# Designing a minibinder against a YprB ribonuclease H-like domain-containing protein

The target is a YprB ribonuclease H-like domain-containing protein from Methylacidiphilum.

Target sequence, possibly a single domain: MATKHIVYLDVETQNSASEVGGWQKKHLMRISIAVIYSSLHNKYFIFREEEIDQLLAMLRESDCIVGFNILGFDIPVLDSYSVFSLSTLPCIDLLFDIEKRISRRIKLEQLARATLGIGKTAHGLQALRWWKEGKLLDIAEYCCYDVKITKLLHEYGVKNGKVYYFNENGIKEPIPVNWKID

Starting binder sequence: MISEFSKEEKEKILEFLKKLLNTDPDKKDEIKKFLKDFENKSFSEIISFFFNVFDIEVASELKKYLE

In silico complex, binder last:
Amino acid sequence: MATKHIVYLDVETQNSASEVGGWQKKHLMRISIAVIYSSLHNKYFIFREEEIDQLLAMLRESDCIVGFNILGFDIPVLDSYSVFSLSTLPCIDLLFDIEKRISRRIKLEQLARATLGIGKTAHGLQALRWWKEGKLLDIAEYCCYDVKITKLLHEYGVKNGKVYYFNENGIKEPIPVNWKID
Amino acid sequence: MISEFSKEEKEKILEFLKKLLNTDPDKKDEIKKFLKDFENKSFSEIISFFFNVFDIEVASELKKYLE
């Protein structure tokens, strides 16, 4: 059996939806840094806006794209760079899947903390500030870390059939998941 | 704002990698291979190398070295 090529994806933008006049204008948000982790190559790939065609080619070659809110953010933003619709590519969106199961949107940080015992040191809005300050390396580091956490969370869910979050009372609760890619 | 590393920045990165080559034997072969044709490496290739070959903490040290 051929090994599945899984790509873990996260992107950061130059502008927020608010800054460009709303989500309907997401084509104006523009990529600052995009990162994937490729299970086939066992490595991270980092892309600037001028390199997005290479990213798109890798997404099309993959068997599955895994991410966190990628159906709600990353894929729609990237779609403005593609002549072909990216919405037909196989995806597992961990946020969408968890939301479907428990009727709540849980932040990646909260899932990582409860499931993996690890935290995040920066917030997503910081990448917008770093762009304006010309701090491209900080954006890349942040984006790589989010891809790493997403990958670890996905792998944990595949291995264990569940992930965790802390409920409103601070109690760790399981969320059954089925994220195996065949 | 989006640019390649300057010539000066690439020279600093080269010196940093040479230092690691002399002090990190586990990464020696990967660093040597990367240094071939280093003058033509792009921003994305260099940053990818650091995140793939070293942990995030070493990449943070690179940021401090370039400042």
């Amino acid at each position: 059996m051929a090994t599945k090529h899984i790509v873990y994806l996260d992107v950061e933008t130059q502008n927020s939806a608010s800054e460009v006049g709303g989500w309907q204008k997401k084509h104006l948000m523009r990529i600052s840094i995009a990162v994937i982790y490729s299970s086939l190559h066992n490595k991270y790939f980092i892309f600037r806006e001028e390199e997005i065609d290479q990213l798109l080619a890798m997404l099309r070659e993959s068997d599955c794209i895994v991410g966190f809110n990628i159906l709600g953010f990353d894929i729609p933003v990237l779609d403005s760079y593609s002549v072909f619709s990216l919405s037909t590519l196989p995806c597992i969106d961990l946020l969408f899947d968890i939301e479907k199961r428990i009727s709540r949107r849980i932040k990646l940080e909260q899932l990582a903390r409860a499931t993996l015992g690890i935290g995040k040191t920066a917030h997503g809005l910081q990448a917008l500030r770093w762009w304006k300050e010309g701090k491209l390396l900080d954006i890349a580091e942040y984006c790589c870390y989010d891809v790493k956490i997403t990958k670890l969370l996905h792998e944990y869910g595949v291995k264990n059939g569940k992930v965790y979050y802390f409920n409103e009372n601070g109690i760790k609760e399981p969320i059954p998941v089925n994220w195996k890619i065949d | 704002m989006i640019s390649e590393f300057s010539k000066e920045e690439k020279e600093k990165i080269l010196e940093f990698l040479k230092k690691l080559l002399n002090t990190d034997p586990d990464k020696k072969d990967e660093i040597k291979k990367f240094l071939k044709d280093f003058e033509n490496k792009s921003f994305s290739e260099i940053i990818s190398f650091f995140f793939n070959v070293f942990d995030i903490e070493v990449a943070s040290e690179l940021k401090k070295y370039l400042e």

Every structure and every shift in binding described here comes from prediction, not measurement.

## Round 1

Q: What happens when the starting binder takes the substitutions Ser3→Gly, Ile47→Val and Val58→Ile?

A: The design ranks higher and becomes the current lead. In the binder's opening loop, Ser3 only grazes the target's Arg48, whereas Gly3 hydrogen-bonds to it through the backbone, perhaps helped by glycine's flexibility. Val47 in helix 3 rests against the target's Ile46 and Leu137, as isoleucine does, and position 58 in helix 4 makes no lasting contact either way. No one substitution can take the credit.

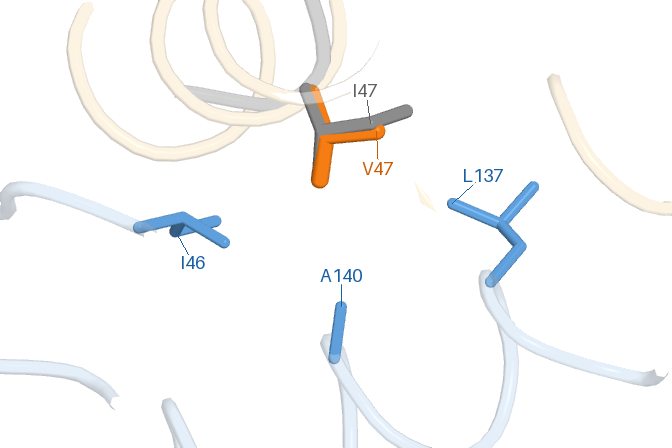
The binder's Ile47→Val, with the old side chain in gray, the new one in orange, and target residues Ile46, Leu137 and Ala140 in blue. In every panel, a dashed line is a polar contact in that particular model; only those that persist from model to model count as bonds in the text.

## Round 2

Q: How does the current lead respond to Met1→Ile with Phe43→Pro?

A: Computed binding goes down sharply, and both are discarded. No reliable complex is predicted, so only the old contacts offer clues. The binder's Met1 has no steady partner, but Phe43 in helix 3 lies against the target's Arg48, Leu136 and Leu137. Proline removes that aromatic surface and constrains the backbone, a plausible cause that is not tested alone.

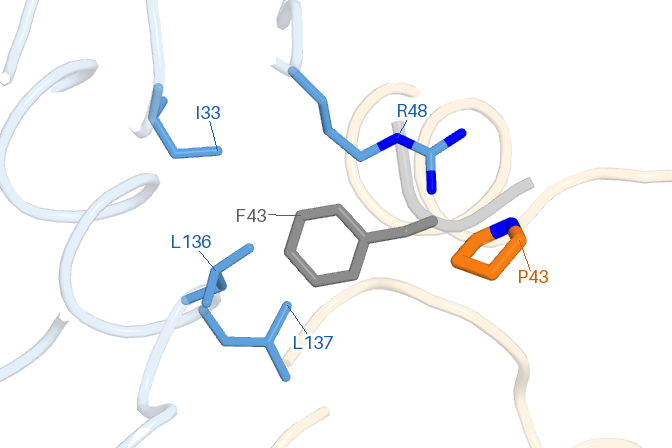
The binder's Phe43→Pro beside target residues Ile33, Arg48, Leu136 and Leu137.

## Round 3

Q: What does Asn52→Met do in the binder's helix 3?

A: It is predicted to diminish binding, so Asn52 stays. Asparagine sits against the target's Lys43 and Tyr44 and hydrogen-bonds to the backbone of Tyr44. Methionine keeps only the Lys43 contact. This target strand appears to favor a polar partner for its backbone, a role that suits an amide much better than a thioether.

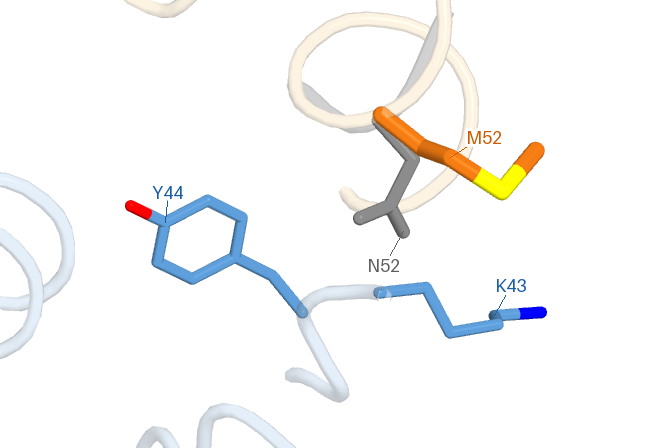
The binder's Asn52→Met with target residues Lys43 and Tyr44.

## Round 4

Q: How does Ile56→Leu, in the binder's helix 4, fare?

A: It ranks about level with the current lead and is not adopted. Isoleucine touches the target's Tyr145 and Lys148, while leucine touches only Tyr145. The side chains are equal in size and similarly hydrophobic, which may be why the different branching matters little.

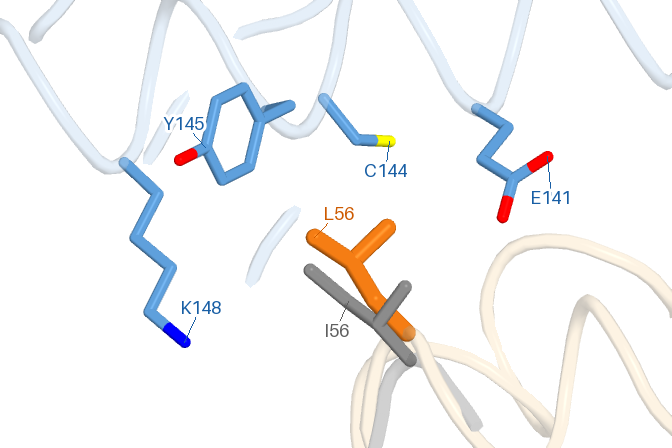
The binder's Ile56→Leu near target residues Glu141, Cys144, Tyr145 and Lys148.

## Round 5

Q: What follows from pairing Gly3→Lys with Asn52→Asp?

A: The result is a far poorer predicted binder, with no dependable placement on the target, and it is dropped. Lysine may restrict the loop shape that lets the binder's Gly3 bond to the target's Arg48. Aspartate adds a charge and lacks the amide hydrogens that Asn52 probably offers to the backbone of the target's Tyr44. Either substitution, or both, could be responsible.

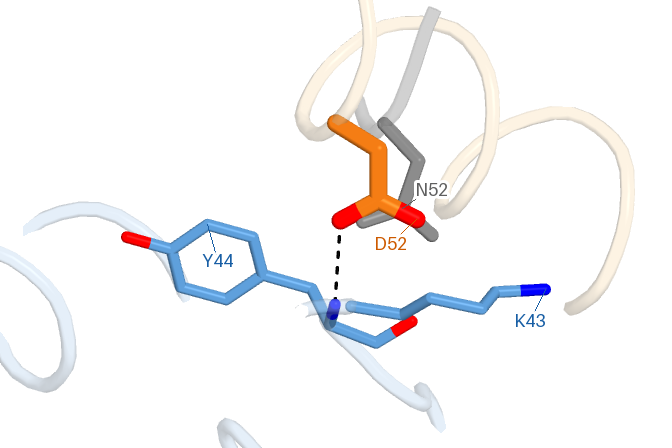
The binder's Asn52→Asp next to target residues Lys43 and Tyr44.

## Round 6

Q: What is the effect of Ser42→Gln, in the binder loop just before helix 3?

A: Computed binding is essentially unchanged, and serine stays. Ser42 brushes the target's Glu51, and the longer glutamine brushes the target's Arg48 as well. These contacts seem too light for the added reach to matter.

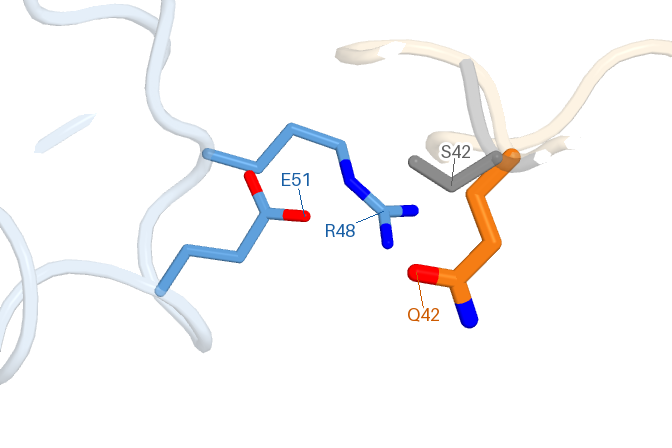
The binder's Ser42→Gln with target residues Arg48 and Glu51.

## Round 7

Q: Where does a design with Phe51→Met in helix 3 rank?

A: It ranks about the same, so the current lead keeps Phe51. The ring covers the target's Ile46, Ala140, Glu141 and Cys144, of which methionine retains only Cys144. Elsewhere, the binder's Glu4 settles against the target's Arg48. That might compensate, but the contacts do not clearly explain the even result.

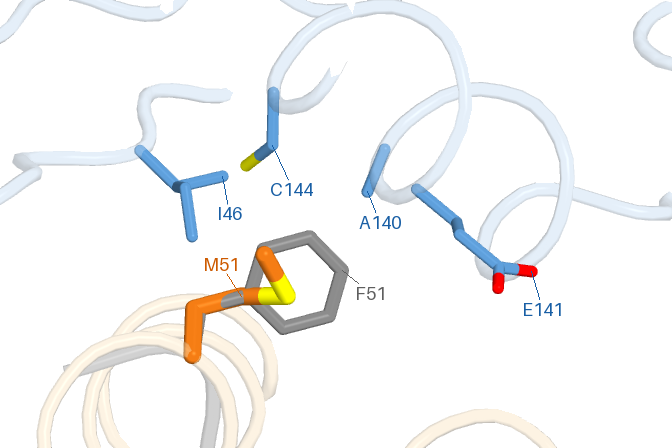
The binder's Phe51→Met among target residues Ile46, Ala140, Glu141 and Cys144.

## Round 8

Q: What do Met1→Leu, Phe51→Tyr and Lys63→Tyr do together?

A: They are predicted to diminish binding, and none is kept. The binder's Leu1 gains a contact with the target's Trp131. Tyr51 meets the target's Tyr44 and Cys144 but leaves Ile46, Ala140 and Glu141. In helix 4, Tyr63 still lies against the target's Leu137 and Asp138, but a hydrogen bond to Asp138 replaces lysine's salt bridges to Asp138 and Glu141. The lost charge pairing may contribute, as may the altered packing at position 51.

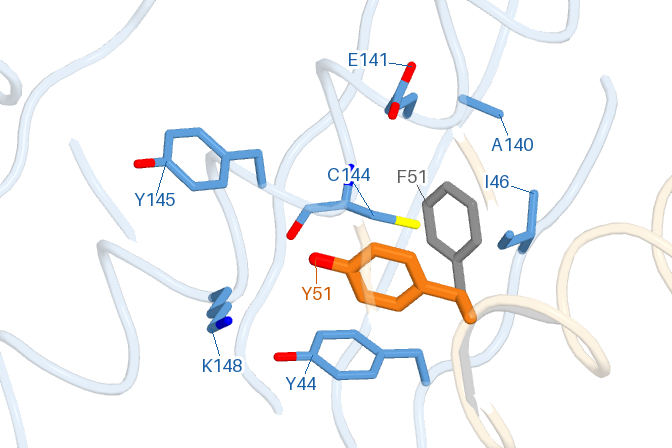
The binder's Phe51→Tyr with target residues including Tyr44, Ile46, Ala140, Glu141 and Cys144.

## Round 9

Q: How does Lys63→Tyr fare when combined with Leu66→Ala?

A: This design ranks lower and is set aside. The binder's position 66, also in helix 4, only skims the target's Leu137 with either side chain. Tyr63 keeps the packing against the target's Leu137 and Asp138 but cannot form salt bridges with Asp138 and Glu141. Both designs carrying Tyr63 fall back, suggesting that this acidic patch prefers a positive partner, although neither isolates the substitution.

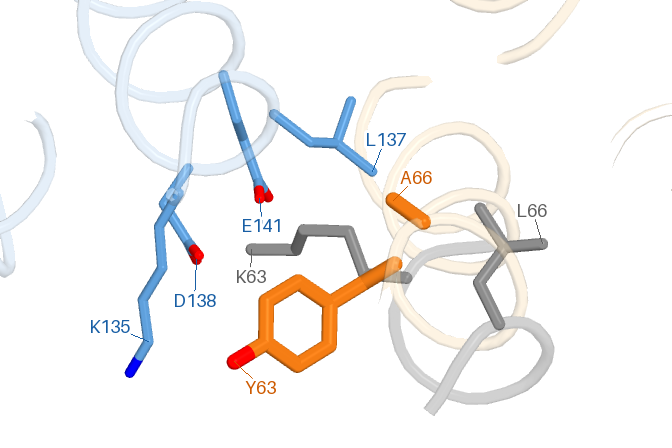
The binder's Lys63→Tyr and Leu66→Ala near target residues Lys135, Leu137, Asp138 and Glu141.

## Round 10

Q: What comes of Phe43→Glu, Ser48→Met and Lys63→Met?

A: Computed binding goes down steeply, no trustworthy arrangement of the chains emerges, and the current lead stands. Glu43 would put a charge beside the target's hydrophobic Leu136 and Leu137, and Met63 would give up lysine's salt bridges. In helix 3, Met48 adds bulk where serine lightly touches the target's Tyr44, Phe45 and Ile46. Their separate effects are unknown.

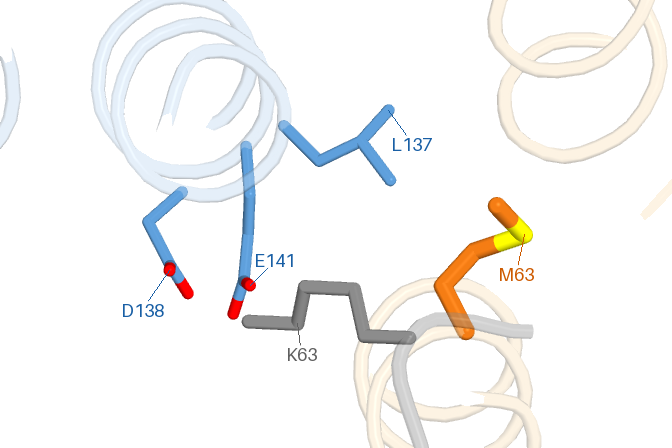
The binder's Lys63→Met beside target residues Leu137, Asp138 and Glu141.

## Round 11

Q: What if the binder takes Asn52→Ile and Lys63→Val?

A: It ranks far lower, cannot be placed with confidence, and is not carried forward. Both substitutions put a branched hydrophobic side chain where a polar one has specific partners. Isoleucine's side chain cannot hydrogen-bond to the backbone of the target's Tyr44, and valine cannot pair with the target's Asp138 or Glu141. Losing polar anchors on both helices may be more than the interface tolerates.

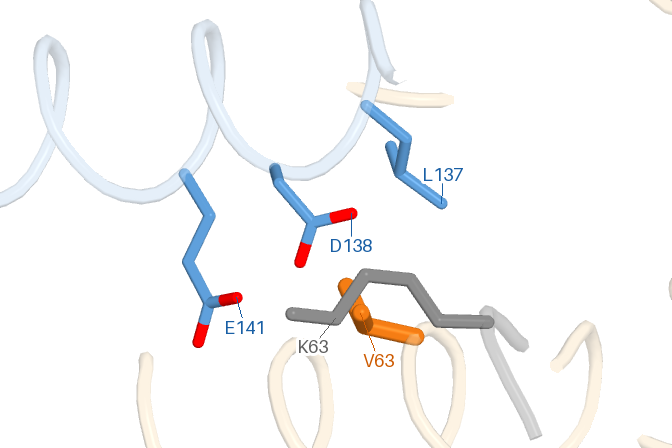
The binder's Lys63→Val with target residues Leu137, Asp138 and Glu141.

## Round 12

Q: How do Phe43→Gly, Asn52→Leu and Ile56→Met affect the design?

A: They make it a much poorer predicted binder, with no convincing bound structure, and all are dropped. Glycine removes the ring that covers the target's Leu136 and Leu137 and may loosen helix 3. Leu52 lacks the amide that bonds to the target's Tyr44. Met56 stays hydrophobic at a site facing the target's Tyr145 and Lys148, so it looks the mildest, though its share cannot be separated.

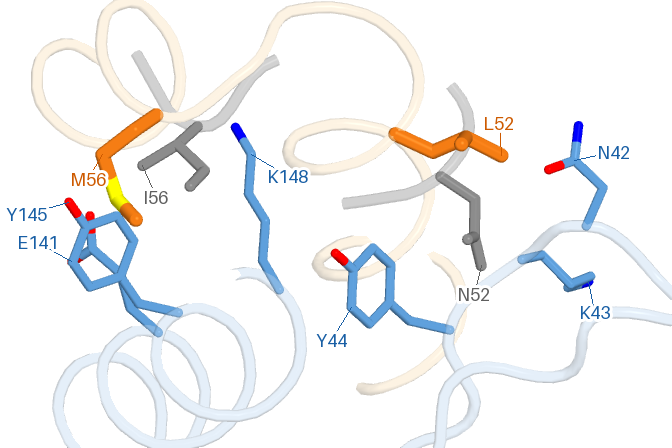
The binder's Ile56→Met and Asn52→Leu with target residues including Lys43, Tyr44, Tyr145 and Lys148.

## Round 13

Q: What does Phe43→Tyr do on its own?

A: Computed binding goes down, and phenylalanine is retained. Tyr43 still rests on the target's Leu136 and Leu137 and adds a hydrogen bond to the backbone of Leu137, but it loses contact with the target's Arg48. The new bond may not repay the lost packing and the cost of taking a hydroxyl out of water.

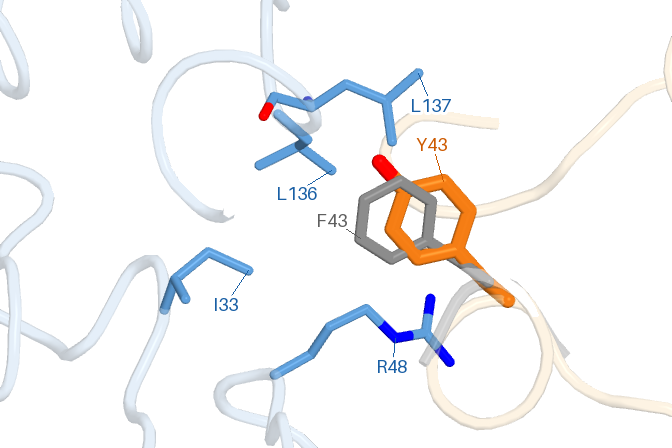
The binder's Phe43→Tyr among target residues Ile33, Arg48, Leu136 and Leu137.

## Round 14

Q: What is the outcome of Ile2→Tyr, Phe43→Tyr and Ser44→Asn together?

A: The combination is predicted to diminish binding greatly and is rejected, with its position on the target left uncertain. In the current lead, Ile2 in the opening loop touches the target's Trp131, and Ser44 in helix 3 hydrogen-bonds to the target's Glu51. The drop exceeds that for Tyr43 alone, so the larger side chains at position 2, position 44 or both probably add to the cost.

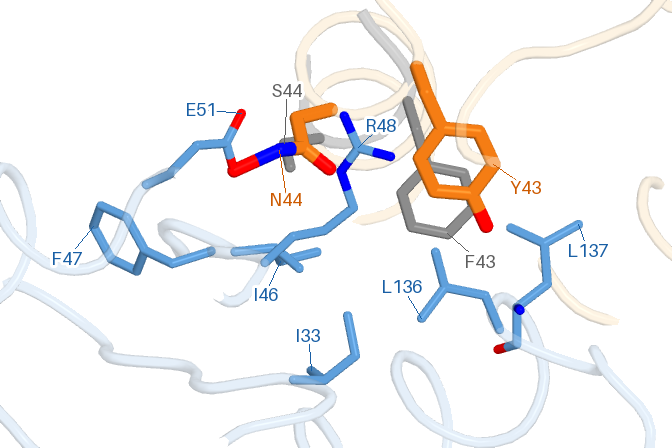
The binder's Phe43→Tyr and Ser44→Asn with target residues including Arg48, Glu51, Leu136 and Leu137.

## Round 15

Q: How does the current lead respond to Ile2→Met with Ser48→Gln?

A: The pair is predicted to boost binding, and this design becomes the current lead. The binder's Met2 keeps the contact with the target's Trp131 and adds a backbone hydrogen bond to the target's Arg48. Where the binder's Ser48 only skims the target's Tyr44, Phe45 and Ile46, Gln48 lies against them and hydrogen-bonds to the backbone of Ile46, restoring a bond that serine makes in the starting design. Glutamine's length and amide tip seem well suited to this strand, but either substitution could account for the gain.

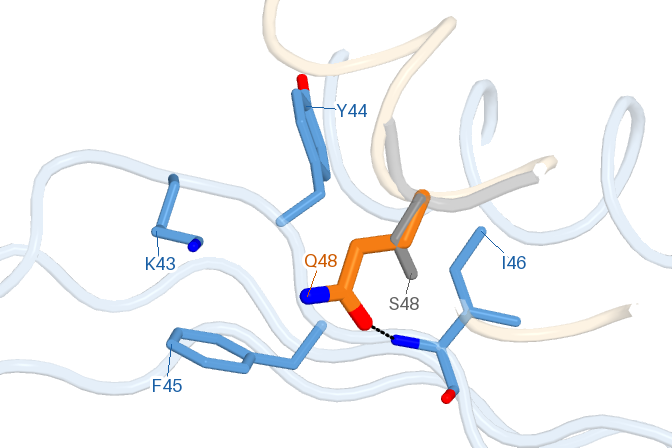
The binder's Ser48→Gln alongside target residues Lys43, Tyr44, Phe45 and Ile46.

## Round 16

Q: What happens with Phe43→Asn, Ser44→Val and Ser60→Val?

A: The design ranks much lower, yields no reliable complex, and is discarded. Asn43 would offer a small polar group to the target's Leu136 and Leu137. The valines lack the hydroxyls with which the binder's Ser44 and Ser60, the latter in helix 4, can bond to the target's Glu51 and Glu141, respectively. Any of these changes could contribute.

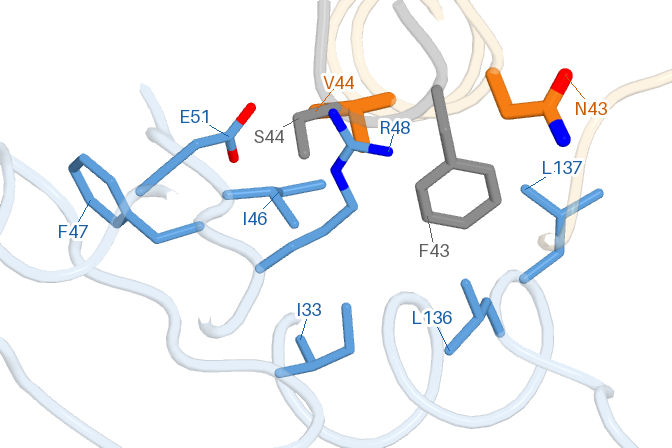
The binder's Ser44→Val and Phe43→Asn with target residues including Arg48, Glu51, Leu136 and Leu137.

## Round 17

Q: How does Ser42→Thr fare?

A: Computed binding holds about steady, and the current lead is unchanged. Threonine, like serine, makes only glancing contact with the target's Glu51. Together with the glutamine result, this suggests that the binder's position 42 is a tolerant site on the rim of the interface.

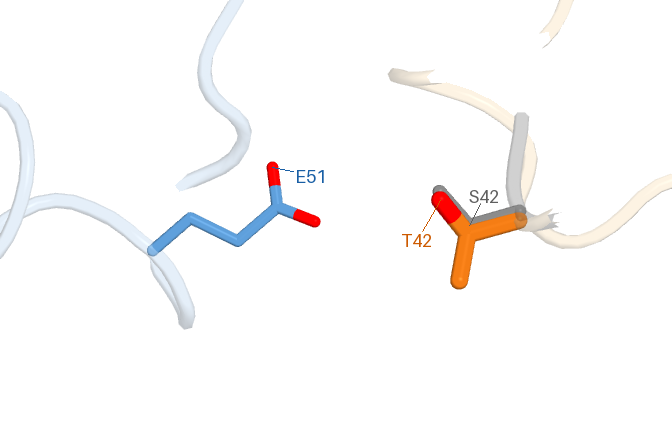
The binder's Ser42→Thr next to target residue Glu51.

## Round 18

Q: What is the effect of Glu57→Gly in the binder's helix 4?

A: It gives a better predicted binder, which becomes the current lead. Neither residue has a steady contact with the target, and the differences appear further along the helix. The binder's Ala59 now meets the target's Glu141 and its Leu62 meets the target's Leu137, while its Ser60 loses the hydrogen bond to Glu141. Glycine may let the helix settle differently, but the contacts give no direct explanation.

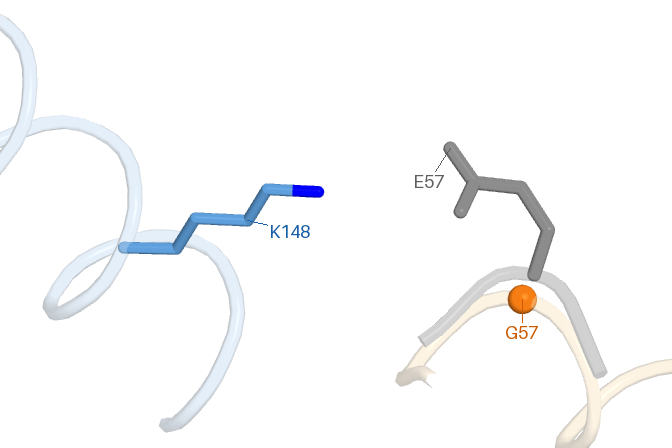
The binder's Glu57→Gly with target residue Lys148.

## The final design

The design from round 18 is the best overall and ranks far higher than the start, with a confidently predicted interface. It carries Ile2→Met, Ser3→Gly, Ile47→Val, Ser48→Gln, Glu57→Gly and Val58→Ile.

Final binder sequence: MMGEFSKEEKEKILEFLKKLLNTDPDKKDEIKKFLKDFENKSFSEIVQFFFNVFDIGIASELKKYLE

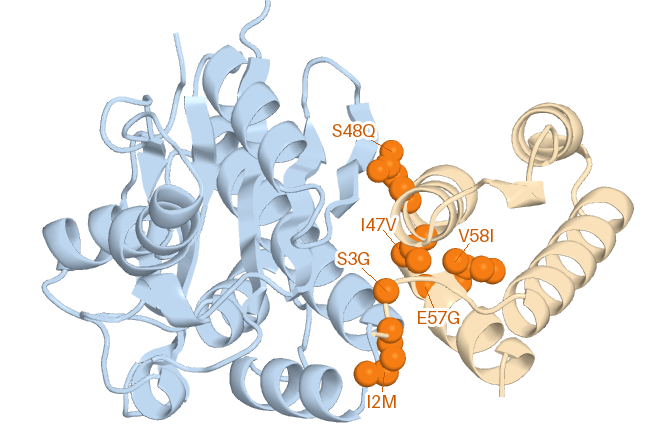
The whole final complex, with the target in pale blue, the binder in pale orange, and side chains that differ from the start as orange spheres.

## What does this target want from a binder?

The predictions favor a hydrophobic center, carried by the binder's helices 3 and 4. Phe43 covers the target's Arg48, Leu136 and Leu137, and every design that replaces it ranks lower, even with tyrosine as the only change. Val47 and Phe51 bridge the target's Ile46 and the neighboring helix, while Ile56 ends up against the target's Tyr44, Cys144 and Lys148. There is some latitude here, since methionine at 51 and leucine at 56 each rank about level.

Around that center, the predictions favor matched polar partners. The amides of the binder's Gln48 and Asn52 bond to the target's strand backbone at Ile46 and Tyr44, and the small Ser44 bonds to the target's Glu51. A positive Lys63 pairs with the target's Asp138 and Glu141, while the binder's acidic Glu4 and Asp55 pair with the target's Arg48 and Lys148. Gly3 supplies a backbone bond to that same arginine, and Gly57 seems to help indirectly.

The predictions argue against replacing Phe43, trading the amide of Asn52 for a hydrophobic or acidic group, or removing the charge of Lys63. Single substitutions support the importance of positions 43 and 52, whereas the case for Lys63 and Ser44 rests on combined changes and is less certain.